The target is dihydrodipicolinate reductase from Rhodobacterales, possibly a single domain of it: MKLSGFLKALAVGITLTVPAMAQQVGRITSEEVFRAYALNRLWLADGGQVEIFADGRLRADWGGRILNAQWQWDAQRQMMCREGDFDGAARPYECQIISLTETGMSISRFEGRGPTFRFVEAVE

The starting binder is a nanobody, numbered sequentially along its chain: DVQLVESGGGLVQAGGSLGLSCAASGTTISNEYMGWYRQAPGKQREMVATSKPDGSTDYADSAKGRFTISRDNAKNTVYLQMNSLKPEDTAVYYCNYYSARGSFWLNDYWGQGTQVTVSS

Predicted structure:
Amino acid sequence: MKLSGFLKALAVGITLTVPAMAQQVGRITSEEVFRAYALNRLWLADGGQVEIFADGRLRADWGGRILNAQWQWDAQRQMMCREGDFDGAARPYECQIISLTETGMSISRFEGRGPTFRFVEAVE
Amino acid sequence: DVQLVESGGGLVQAGGSLGLSCAASGTTISNEYMGWYRQAPGKQREMVATSKPDGSTDYADSAKGRFTISRDNAKNTVYLQMNSLKPEDTAVYYCNYYSARGSFWLNDYWGQGTQVTVSS
């Protein structure tokens, strides 16, 4: 395979780039985008934080109260779904709409029919 | 602290109607999210109807046109009127309260449930 042939074919400006997922606001509709954007980040909201792990764990801490959950992506619903325990109380399986915002991420509970919560990434 | 008590469940024939009630205590339901969920044996809990703080309502496709959620803020109670019931509506029905007044996305409360059984 010749790299020089690839560059010559780009006279019209065709480039191979990784999708710029963090620049595109809106609902996350695929597991690929969800994994690329939401994992390996600490998400902050007023009074709490959330981490979503590649191994299927989700952990939230709200004032010392801990959610320990398992998550999965539901491709038919285009939603992240989770089930777990919050501070000793069972939290039933629930699917949620995940969206990219200009400042981070939002979660809309109850399949998007409940309240929407905003998170910012703890980058700095 | 917050308590939700469902009532009104029972056995009803297909095509019949049933009204469920959920009395809340330890909080005021005005301007909060209230909802009805159901869980059939061996299935995951699913949303049926939601009453939002702005007064709007939303329904699962399986409930649209047959079920009506309403609330009486003076009685601190939310209702689910179920018409044209089908055997597939057989489930435990749970009332749900979600406080919109905090930034806490895990601030949901659930009742103990009431059984609805629809015979063919």
């Amino acid at each position: 395979m010749k790299l020089s042939g690839f560059l010559k074919a780009l006279a019209v400006g065709i480039t191979l780039t990784v999708p710029a997922m963090a620049q595109q606001v809106g609902r996350i509709t695929s597991e690929e985008v969800f994994r690329a954007y939401a994992l390996n980040r600490l998400w902050l909201a007023d009074g709490g934080q959330v981490e979503i792990f590649a191994d299927g764990r989700l952990r939230a801490d709200w004032g010392g109260r801990i959610l320990n959950a398992q998550w999965q992506w539901d491709a038919q619903r285009q939603m992240m779904c989770r089930e777990g325990d919050f501070d000793g109380a069972a939290r039933p399986y629930e699917c949620q709409i995940i969206s990219l915002t200009e400042t981070g991420m939002s979660i809309s509970r109850f399949e998007g029919r409940g309240p929407t919560f905003r998170f910012v990434e703890a980058v700095e | 602290d917050v308590q939700l008590v469902e009532s009104g469940g029972g056995l009803v024939q297909a095509g019949g109607s049933l009204g469920l009630s959920c009395a809340a205590s330890g909080t005021t339901i005005s301007n909060e999210y209230m909802g009805w969920y159901r869980q059939a044996p061996g299935k995951q809990r699913e949303m049926v109807a939601t009453s939002k703080p702005d007064g709007s309502t939303d329904y699962a496709d399986s409930a649209k046109g047959r079920f009506t959620i309403s609330r009486d803020n003076a009685k601190n109670t939310v209702y689910l009127q179920m018409n044209s019931l089908k055997p597939e509506d057989t489930a435990v029905y749970y009332c749900n309260y979600y406080s919109a007044r905090g930034s806490f996305w895990l601030n949901d409360y659930w009742g103990q449930g009431t059984q609805v059984t629809v015979s063919s």

The structures and binding outcomes described here are all computed predictions, not measurements.

## Step 1: Position 98

Y98F, in the binder's CDR3, makes predicted binding stronger. Tyr98 lies against the target's Arg109, Phe110, Pro115 and Phe117, and Phe98 keeps those neighbors, while binder Asn96 comes into contact with target Phe110. The substitution removes only a hydroxyl, which has no hydrogen-bond partner on the target, so this largely nonpolar patch probably suits a plain ring better. The Phe98 design becomes the template, the best design so far, on which the next step builds.

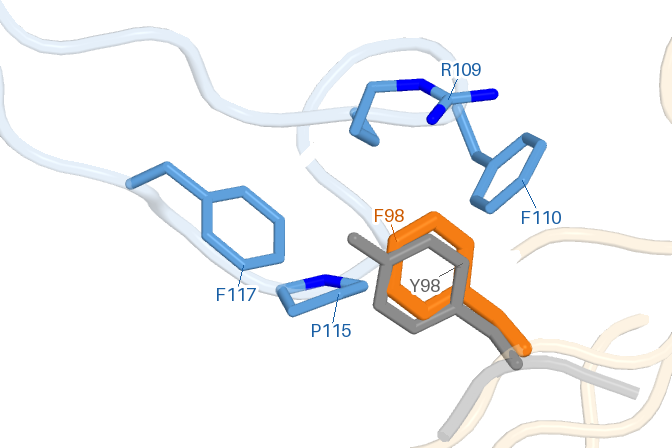
Y98F beside target Arg109, Phe110, Pro115 and Phe117, with the old side chain in gray, the new one in orange and target residues in blue. The close-ups each come from a single predicted structure, whose polar contacts are dashed; only those that persist from model to model count as bonds in the text.

## Step 2: Positions 52 and 106

With K52L/L106F, predicted binding is stronger. In CDR2, Leu52 only grazes target Arg113, as Lys52 did, but it removes a positive charge near that arginine. In CDR3, Phe106 retains the leucine's contacts with target Leu67 and Phe86 and its backbone hydrogen bond to Arg91, and also reaches Ala60, Trp62, Arg65 and Ile66. Binder Met47 gains contact with target Glu111, and binder Thr50 with Arg113.

The larger ring plausibly covers this hydrophobic surface more fully, though the two substitutions cannot be credited separately. Both enter the template.

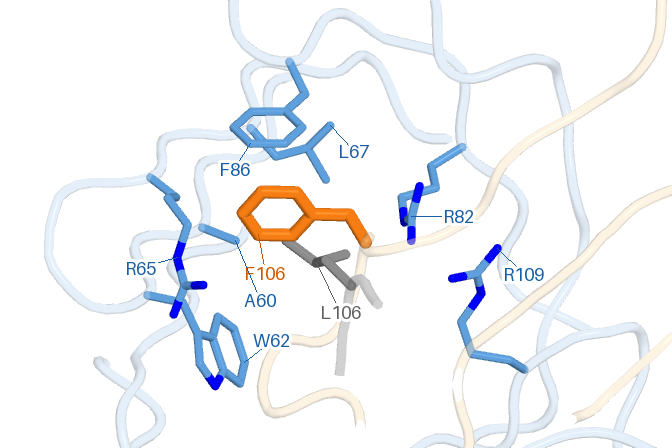
L106F among target Ala60, Trp62, Arg65, Leu67, Arg82, Phe86 and Arg109.

## Step 3: Position 50

T50S, in CDR2, gives weaker predicted binding. Serine still touches target Arg113, but neighboring binder Met47 loses its hold on target Glu111, including a backbone hydrogen bond. Threonine's extra methyl group may help keep this part of the interface snug. The template keeps Thr50.

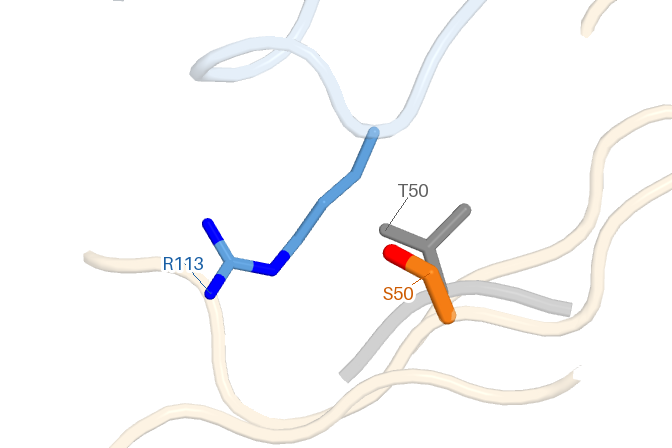
T50S next to target Arg113.

## Step 4: Positions 58 and 102

Predicted binding is much stronger with D58G/G102S. Asp58 in CDR2 formed a salt bridge with target Arg113, which Gly58 only brushes, and binder Tyr33 now meets that arginine. In CDR3, Gly102 had no lasting contact, while Ser102 lightly touches target Phe117.

These contacts do not readily explain so large a gain. Removing the aspartate may let the arginine settle against the tyrosine, or serine may stiffen CDR3, but neither change is tested alone. Both are carried forward, showing that a design can improve while losing a salt bridge.

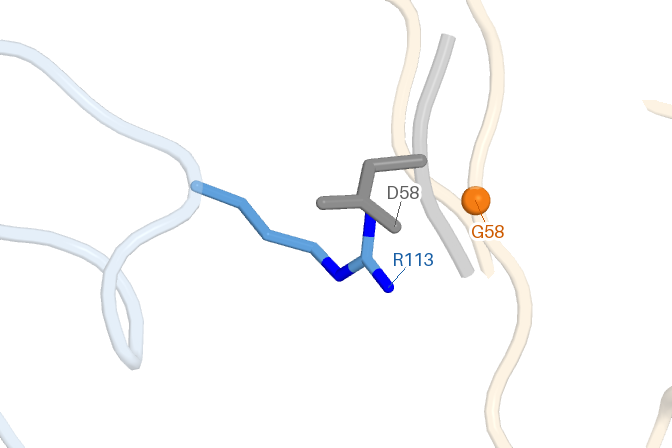
D58G next to target Arg113.

## Step 5: Position 52

L52F makes predicted binding much weaker. Leu52 in CDR2 now rests against target Arg113, and phenylalanine does too. Around it, however, binder Tyr33 and Thr50 both lose that arginine, while binder Ser56 gains a hydrogen bond to it. The bulky ring seems to disrupt a shared seat for Arg113, and the new bond does not compensate. Leu52 stays.

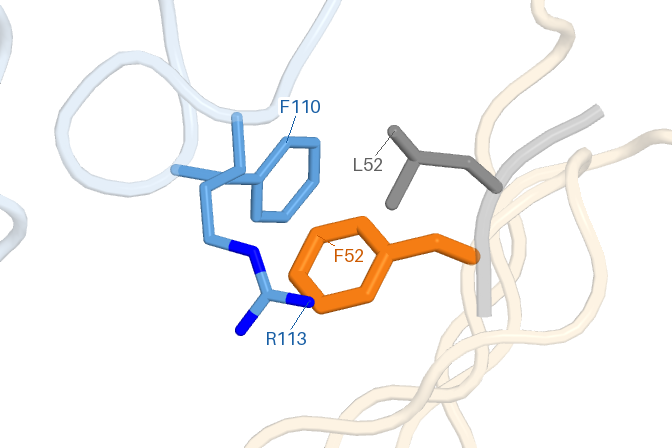
L52F with target Phe110 and Arg113.

## Step 6: Position 104

F104R, in CDR3, leads to much weaker predicted binding. Phe104 lies against the target's Trp62, Arg65 and Phe86. Arginine still reaches the two aromatic residues, but brings its positive charge close to Arg65, and binder Phe106 loses contact with target Arg65 and Ile66. Charge repulsion and the loss of a well-fitting ring are likely causes. The template is unchanged.

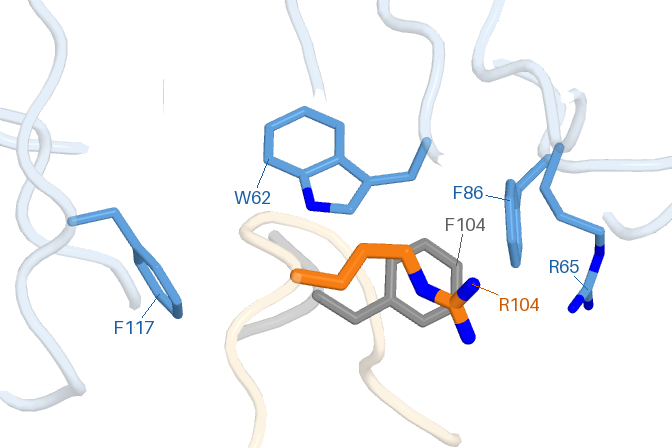
F104R with target Trp62, Arg65, Phe86 and Phe117.

## Step 7: Position 98

Under F98Y, which restores the starting CDR3 residue, predicted binding is weaker. Either ring contacts target Phe110, Pro115 and Phe117, so the contacts alone do not separate them. The result agrees with step 1 in a different background, supporting the idea that a hydroxyl is costly beside this nonpolar patch. Phe98 is retained.

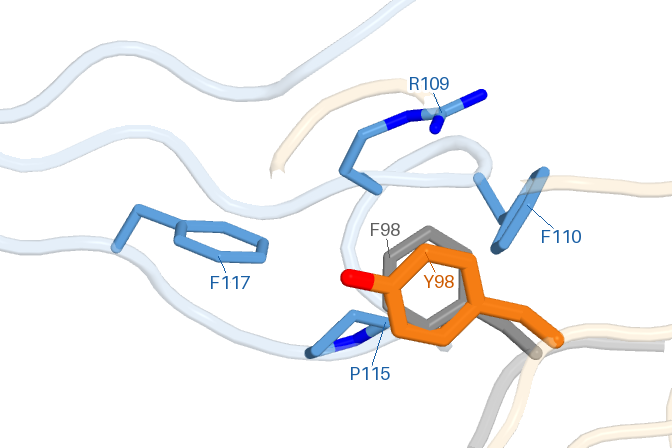
F98Y beside target Arg109, Phe110, Pro115 and Phe117.

## Step 8: Positions 33 and 52

Y33R/L52Q leaves predicted binding much weaker. In the template, Tyr33 in CDR1 covers target Arg113, Gly114 and Pro115, and Leu52 in CDR2 also touches Arg113. The variant cannot be placed reliably on the target, so its contacts are unknown. A positive charge near Arg113 and a polar replacement for leucine could each do harm. Neither is kept.

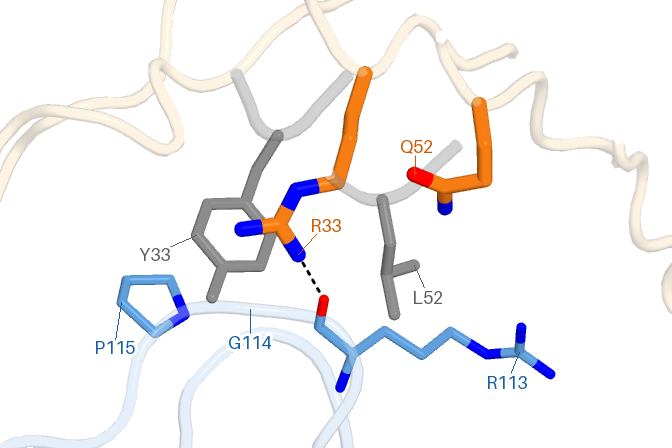
Y33R/L52Q with target Arg113, Gly114 and Pro115.

## Step 9: Position 108

Predicted binding becomes much weaker with D108S in CDR3. Asp108 forms salt bridges with target Arg91 and Arg109, plus a backbone hydrogen bond to Arg91. Serine offers only a hydrogen bond to Arg109. Binder Asn107 picks up a hydrogen bond to Arg91, but binder Phe106 loses its own.

Neutral hydrogen bonds appear to be a poor substitute for a negative charge between these arginines. Unlike the aspartate given up in step 4, this one looks important, and it remains in the template.

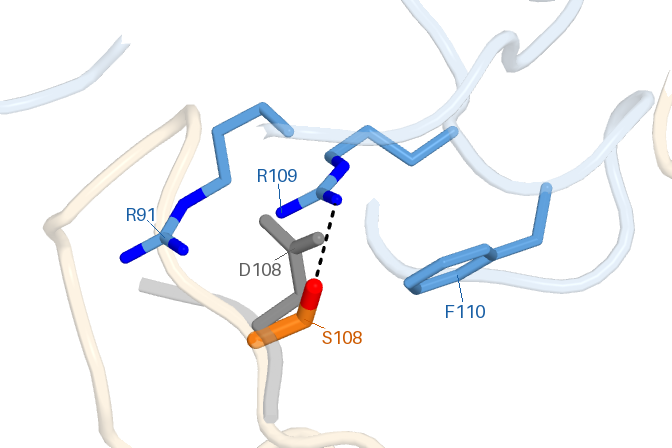
D108S with target Arg91, Arg109 and Phe110.

## Step 10: Positions 104 and 108

The CDR3 pair F104W/D108W gives much weaker predicted binding. No dependable model of the complex emerges, so there are no new contacts to compare. Trp108 cannot supply the charge that paired with target Arg91 and Arg109, which step 9 suggests could be enough to explain the decline. Whether tryptophan could replace Phe104 against target Trp62, Arg65 and Phe86 remains open. Both substitutions are dropped.

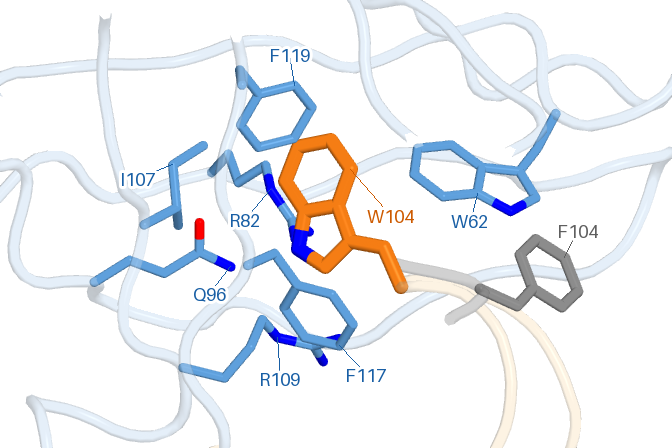
F104W with target Trp62, Arg82, Gln96, Ile107, Arg109, Phe117 and Phe119.

## Step 11: Position 105

With W105F in CDR3, predicted binding is much weaker. Trp105 occupies a broad pocket formed by target Val50, Leu58, Ala60, Trp62, Arg82, Ile107, Arg109 and Phe117, and hydrogen-bonds to Gln96. Phenylalanine keeps the backbone hydrogen bond to Arg109 and adds contact with Phe119, but misses Val50, Leu58, Ala60 and Arg82, and loses the bond to Gln96.

Being aromatic is apparently not enough here: the pocket seems to need the full size of the indole, and perhaps its NH. Trp105 stays.

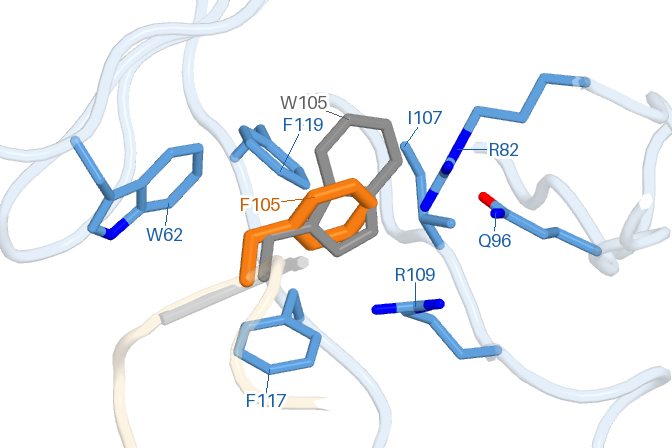
W105F among target Trp62, Arg82, Gln96, Ile107, Arg109, Phe117 and Phe119.

## Step 12: Positions 104 and 106

F104L/F106L, both in CDR3, makes predicted binding much weaker. Leu104 holds on to target Trp62 but loses Arg65 and Phe86. Leu106 retreats to target Leu67 and Phe86, keeping its backbone bond to Arg91. Binder Ser103 also loses its backbone hydrogen bond to target Trp62.

Leucine preserves hydrophobicity, so the loss probably reflects the reach and flat shape of the rings, although each position's share is unknown. The template keeps both phenylalanines.

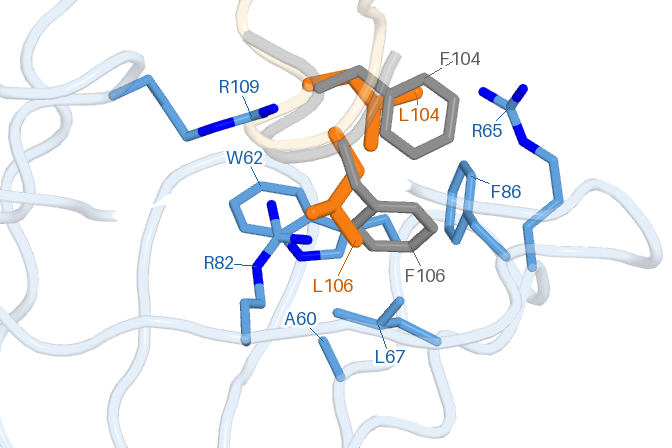
F104L/F106L with target Ala60, Trp62, Arg65, Leu67, Arg82, Phe86 and Arg109.

## Step 13: Positions 103 and 106

Much weaker predicted binding follows S103N/F106N in CDR3. Position 103 trades a backbone hydrogen bond with target Trp62 for a hydrogen bond with Asp46. Asn106 gains a hydrogen bond to target Arg82 and still touches Leu67 and Phe86, but gives up Ala60, Trp62, Arg65 and Ile66.

The new polar bonds probably cannot repay the lost ring contacts. This fits steps 2 and 12, though position 106 never changes alone. The pair is discarded.

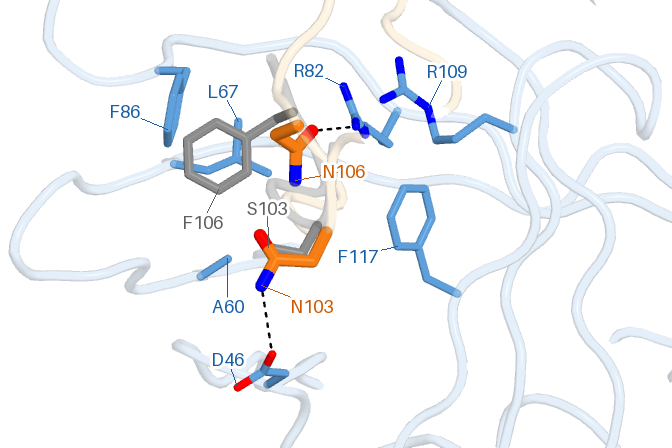
S103N/F106N with target Asp46, Ala60, Leu67, Arg82, Phe86, Arg109 and Phe117.

## Step 14: Position 33

Y33S, in CDR1, yields much weaker predicted binding. Tyrosine spans target Arg113, Gly114 and Pro115, whereas serine makes no persistent contact. A broad ring can lie along both an arginine and a proline, and serine is presumably too short to reach them. Losing this ring may also account for part of the result in step 8. Tyr33 is retained.

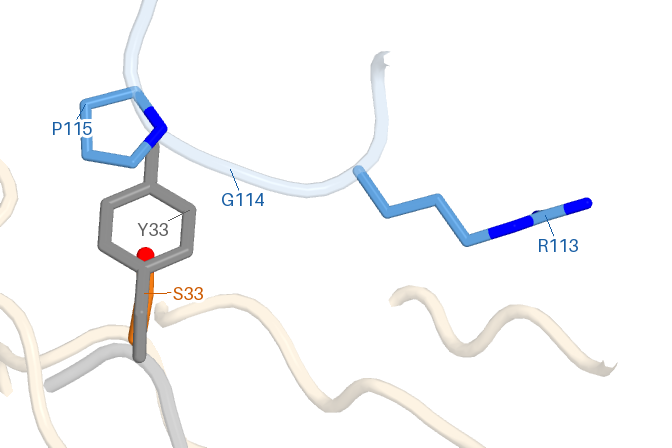
Y33S with target Arg113, Gly114 and Pro115.

## Step 15: Position 98

Predicted binding is much weaker with F98I in CDR3. Isoleucine still touches target Phe110 and Pro115 but no longer reaches Phe117, and binder Phe106 loses target Arg65 and Ile66. Together with the tyrosine comparisons, this suggests that the site favors a side chain that is both aromatic and nonpolar. The template keeps Phe98.

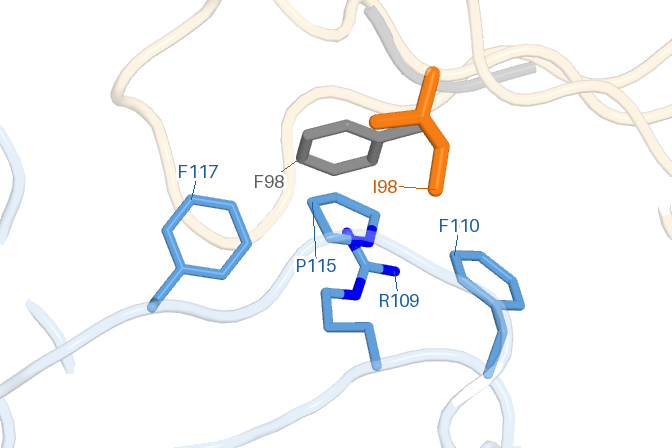
F98I beside target Arg109, Phe110, Pro115 and Phe117.

## Step 16: Position 96

N96W, at the base of CDR3, makes predicted binding much weaker. Asn96 only skims target Phe110, while tryptophan makes fuller contact, and no other contacts change. The contacts therefore do not explain the decline. One possibility is that so large a ring strains the binder's own structure. Asn96 stays.

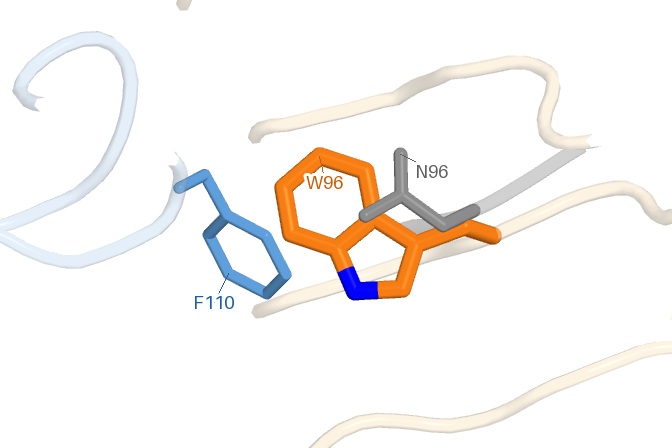
N96W next to target Phe110.

## Step 17: Position 50

T50R, in CDR2, gives weaker predicted binding. Arginine keeps threonine's contact with target Arg113, adds a hydrogen bond to its backbone and reaches target Phe110. Elsewhere, however, binder Asp108 loses its salt bridge with target Arg91. The long, charged side chain may shift the binder enough to outweigh its local gains. Since serine is also weaker, threonine's size seems the best fit of those tried, and it is kept.

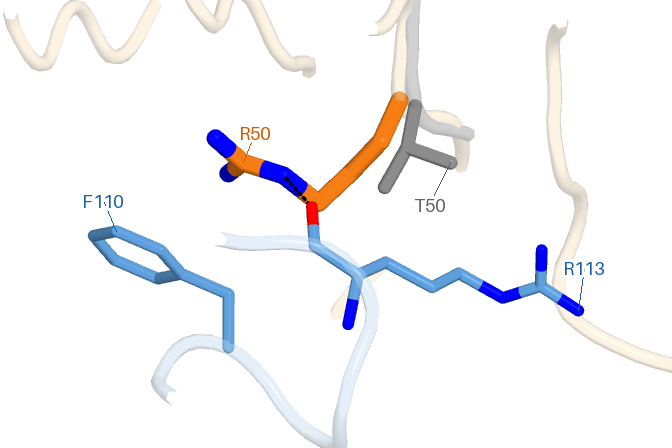
T50R with target Phe110 and Arg113.

## What this target wants from a binder

The best design is the template from step 4, carrying K52L/D58G/Y98F/G102S/L106F, and its predicted binding is much stronger than that of the starting nanobody.

Its sequence is: DVQLVESGGGLVQAGGSLGLSCAASGTTISNEYMGWYRQAPGKQREMVATSLPDGSTGYADSAKGRFTISRDNAKNTVYLQMNSLKPEDTAVYYCNYFSARSSFWFNDYWGQGTQVTVSS

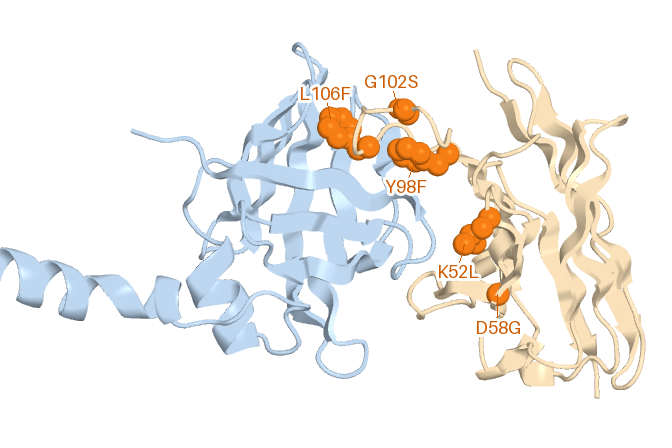
The whole final complex, with the target in pale blue, the binder in pale orange and the side chains that differ from the start as orange spheres.

The predictions favor an aromatic CDR3 set against the target's strands. Binder position 105 needs tryptophan to fill the pocket beside target Trp62, Ile107 and Phe117. Phenylalanines at 104 and 106 cover the surface around target Trp62, Arg65 and Phe86, although the evidence for 106 comes only from paired changes. Position 98 does best with phenylalanine against target Phe110, Pro115 and Phe117, and position 108 needs a negative charge between target Arg91 and Arg109.

Around target Arg113, the predictions favor uncharged binder side chains: a broad ring at 33, threonine at 50 and leucine at 52. Gly58 and Ser102 are supported only as a pair. The binder's framework adds contacts, none tested by substitution, from Tyr37 to target Phe110, Gln44 to Tyr93, Met47 to Glu111 and Arg113, and Arg45 and Trp110 to Pro92.

The modelled outcomes argue against shrinking the binder's key rings, removing the charge at 108, placing arginine near the target's own arginines, or adding bulky rings at 52 or 96. A new hydrogen bond or a closer contact is no guarantee of stronger predicted binding, especially when it disturbs the contacts around it.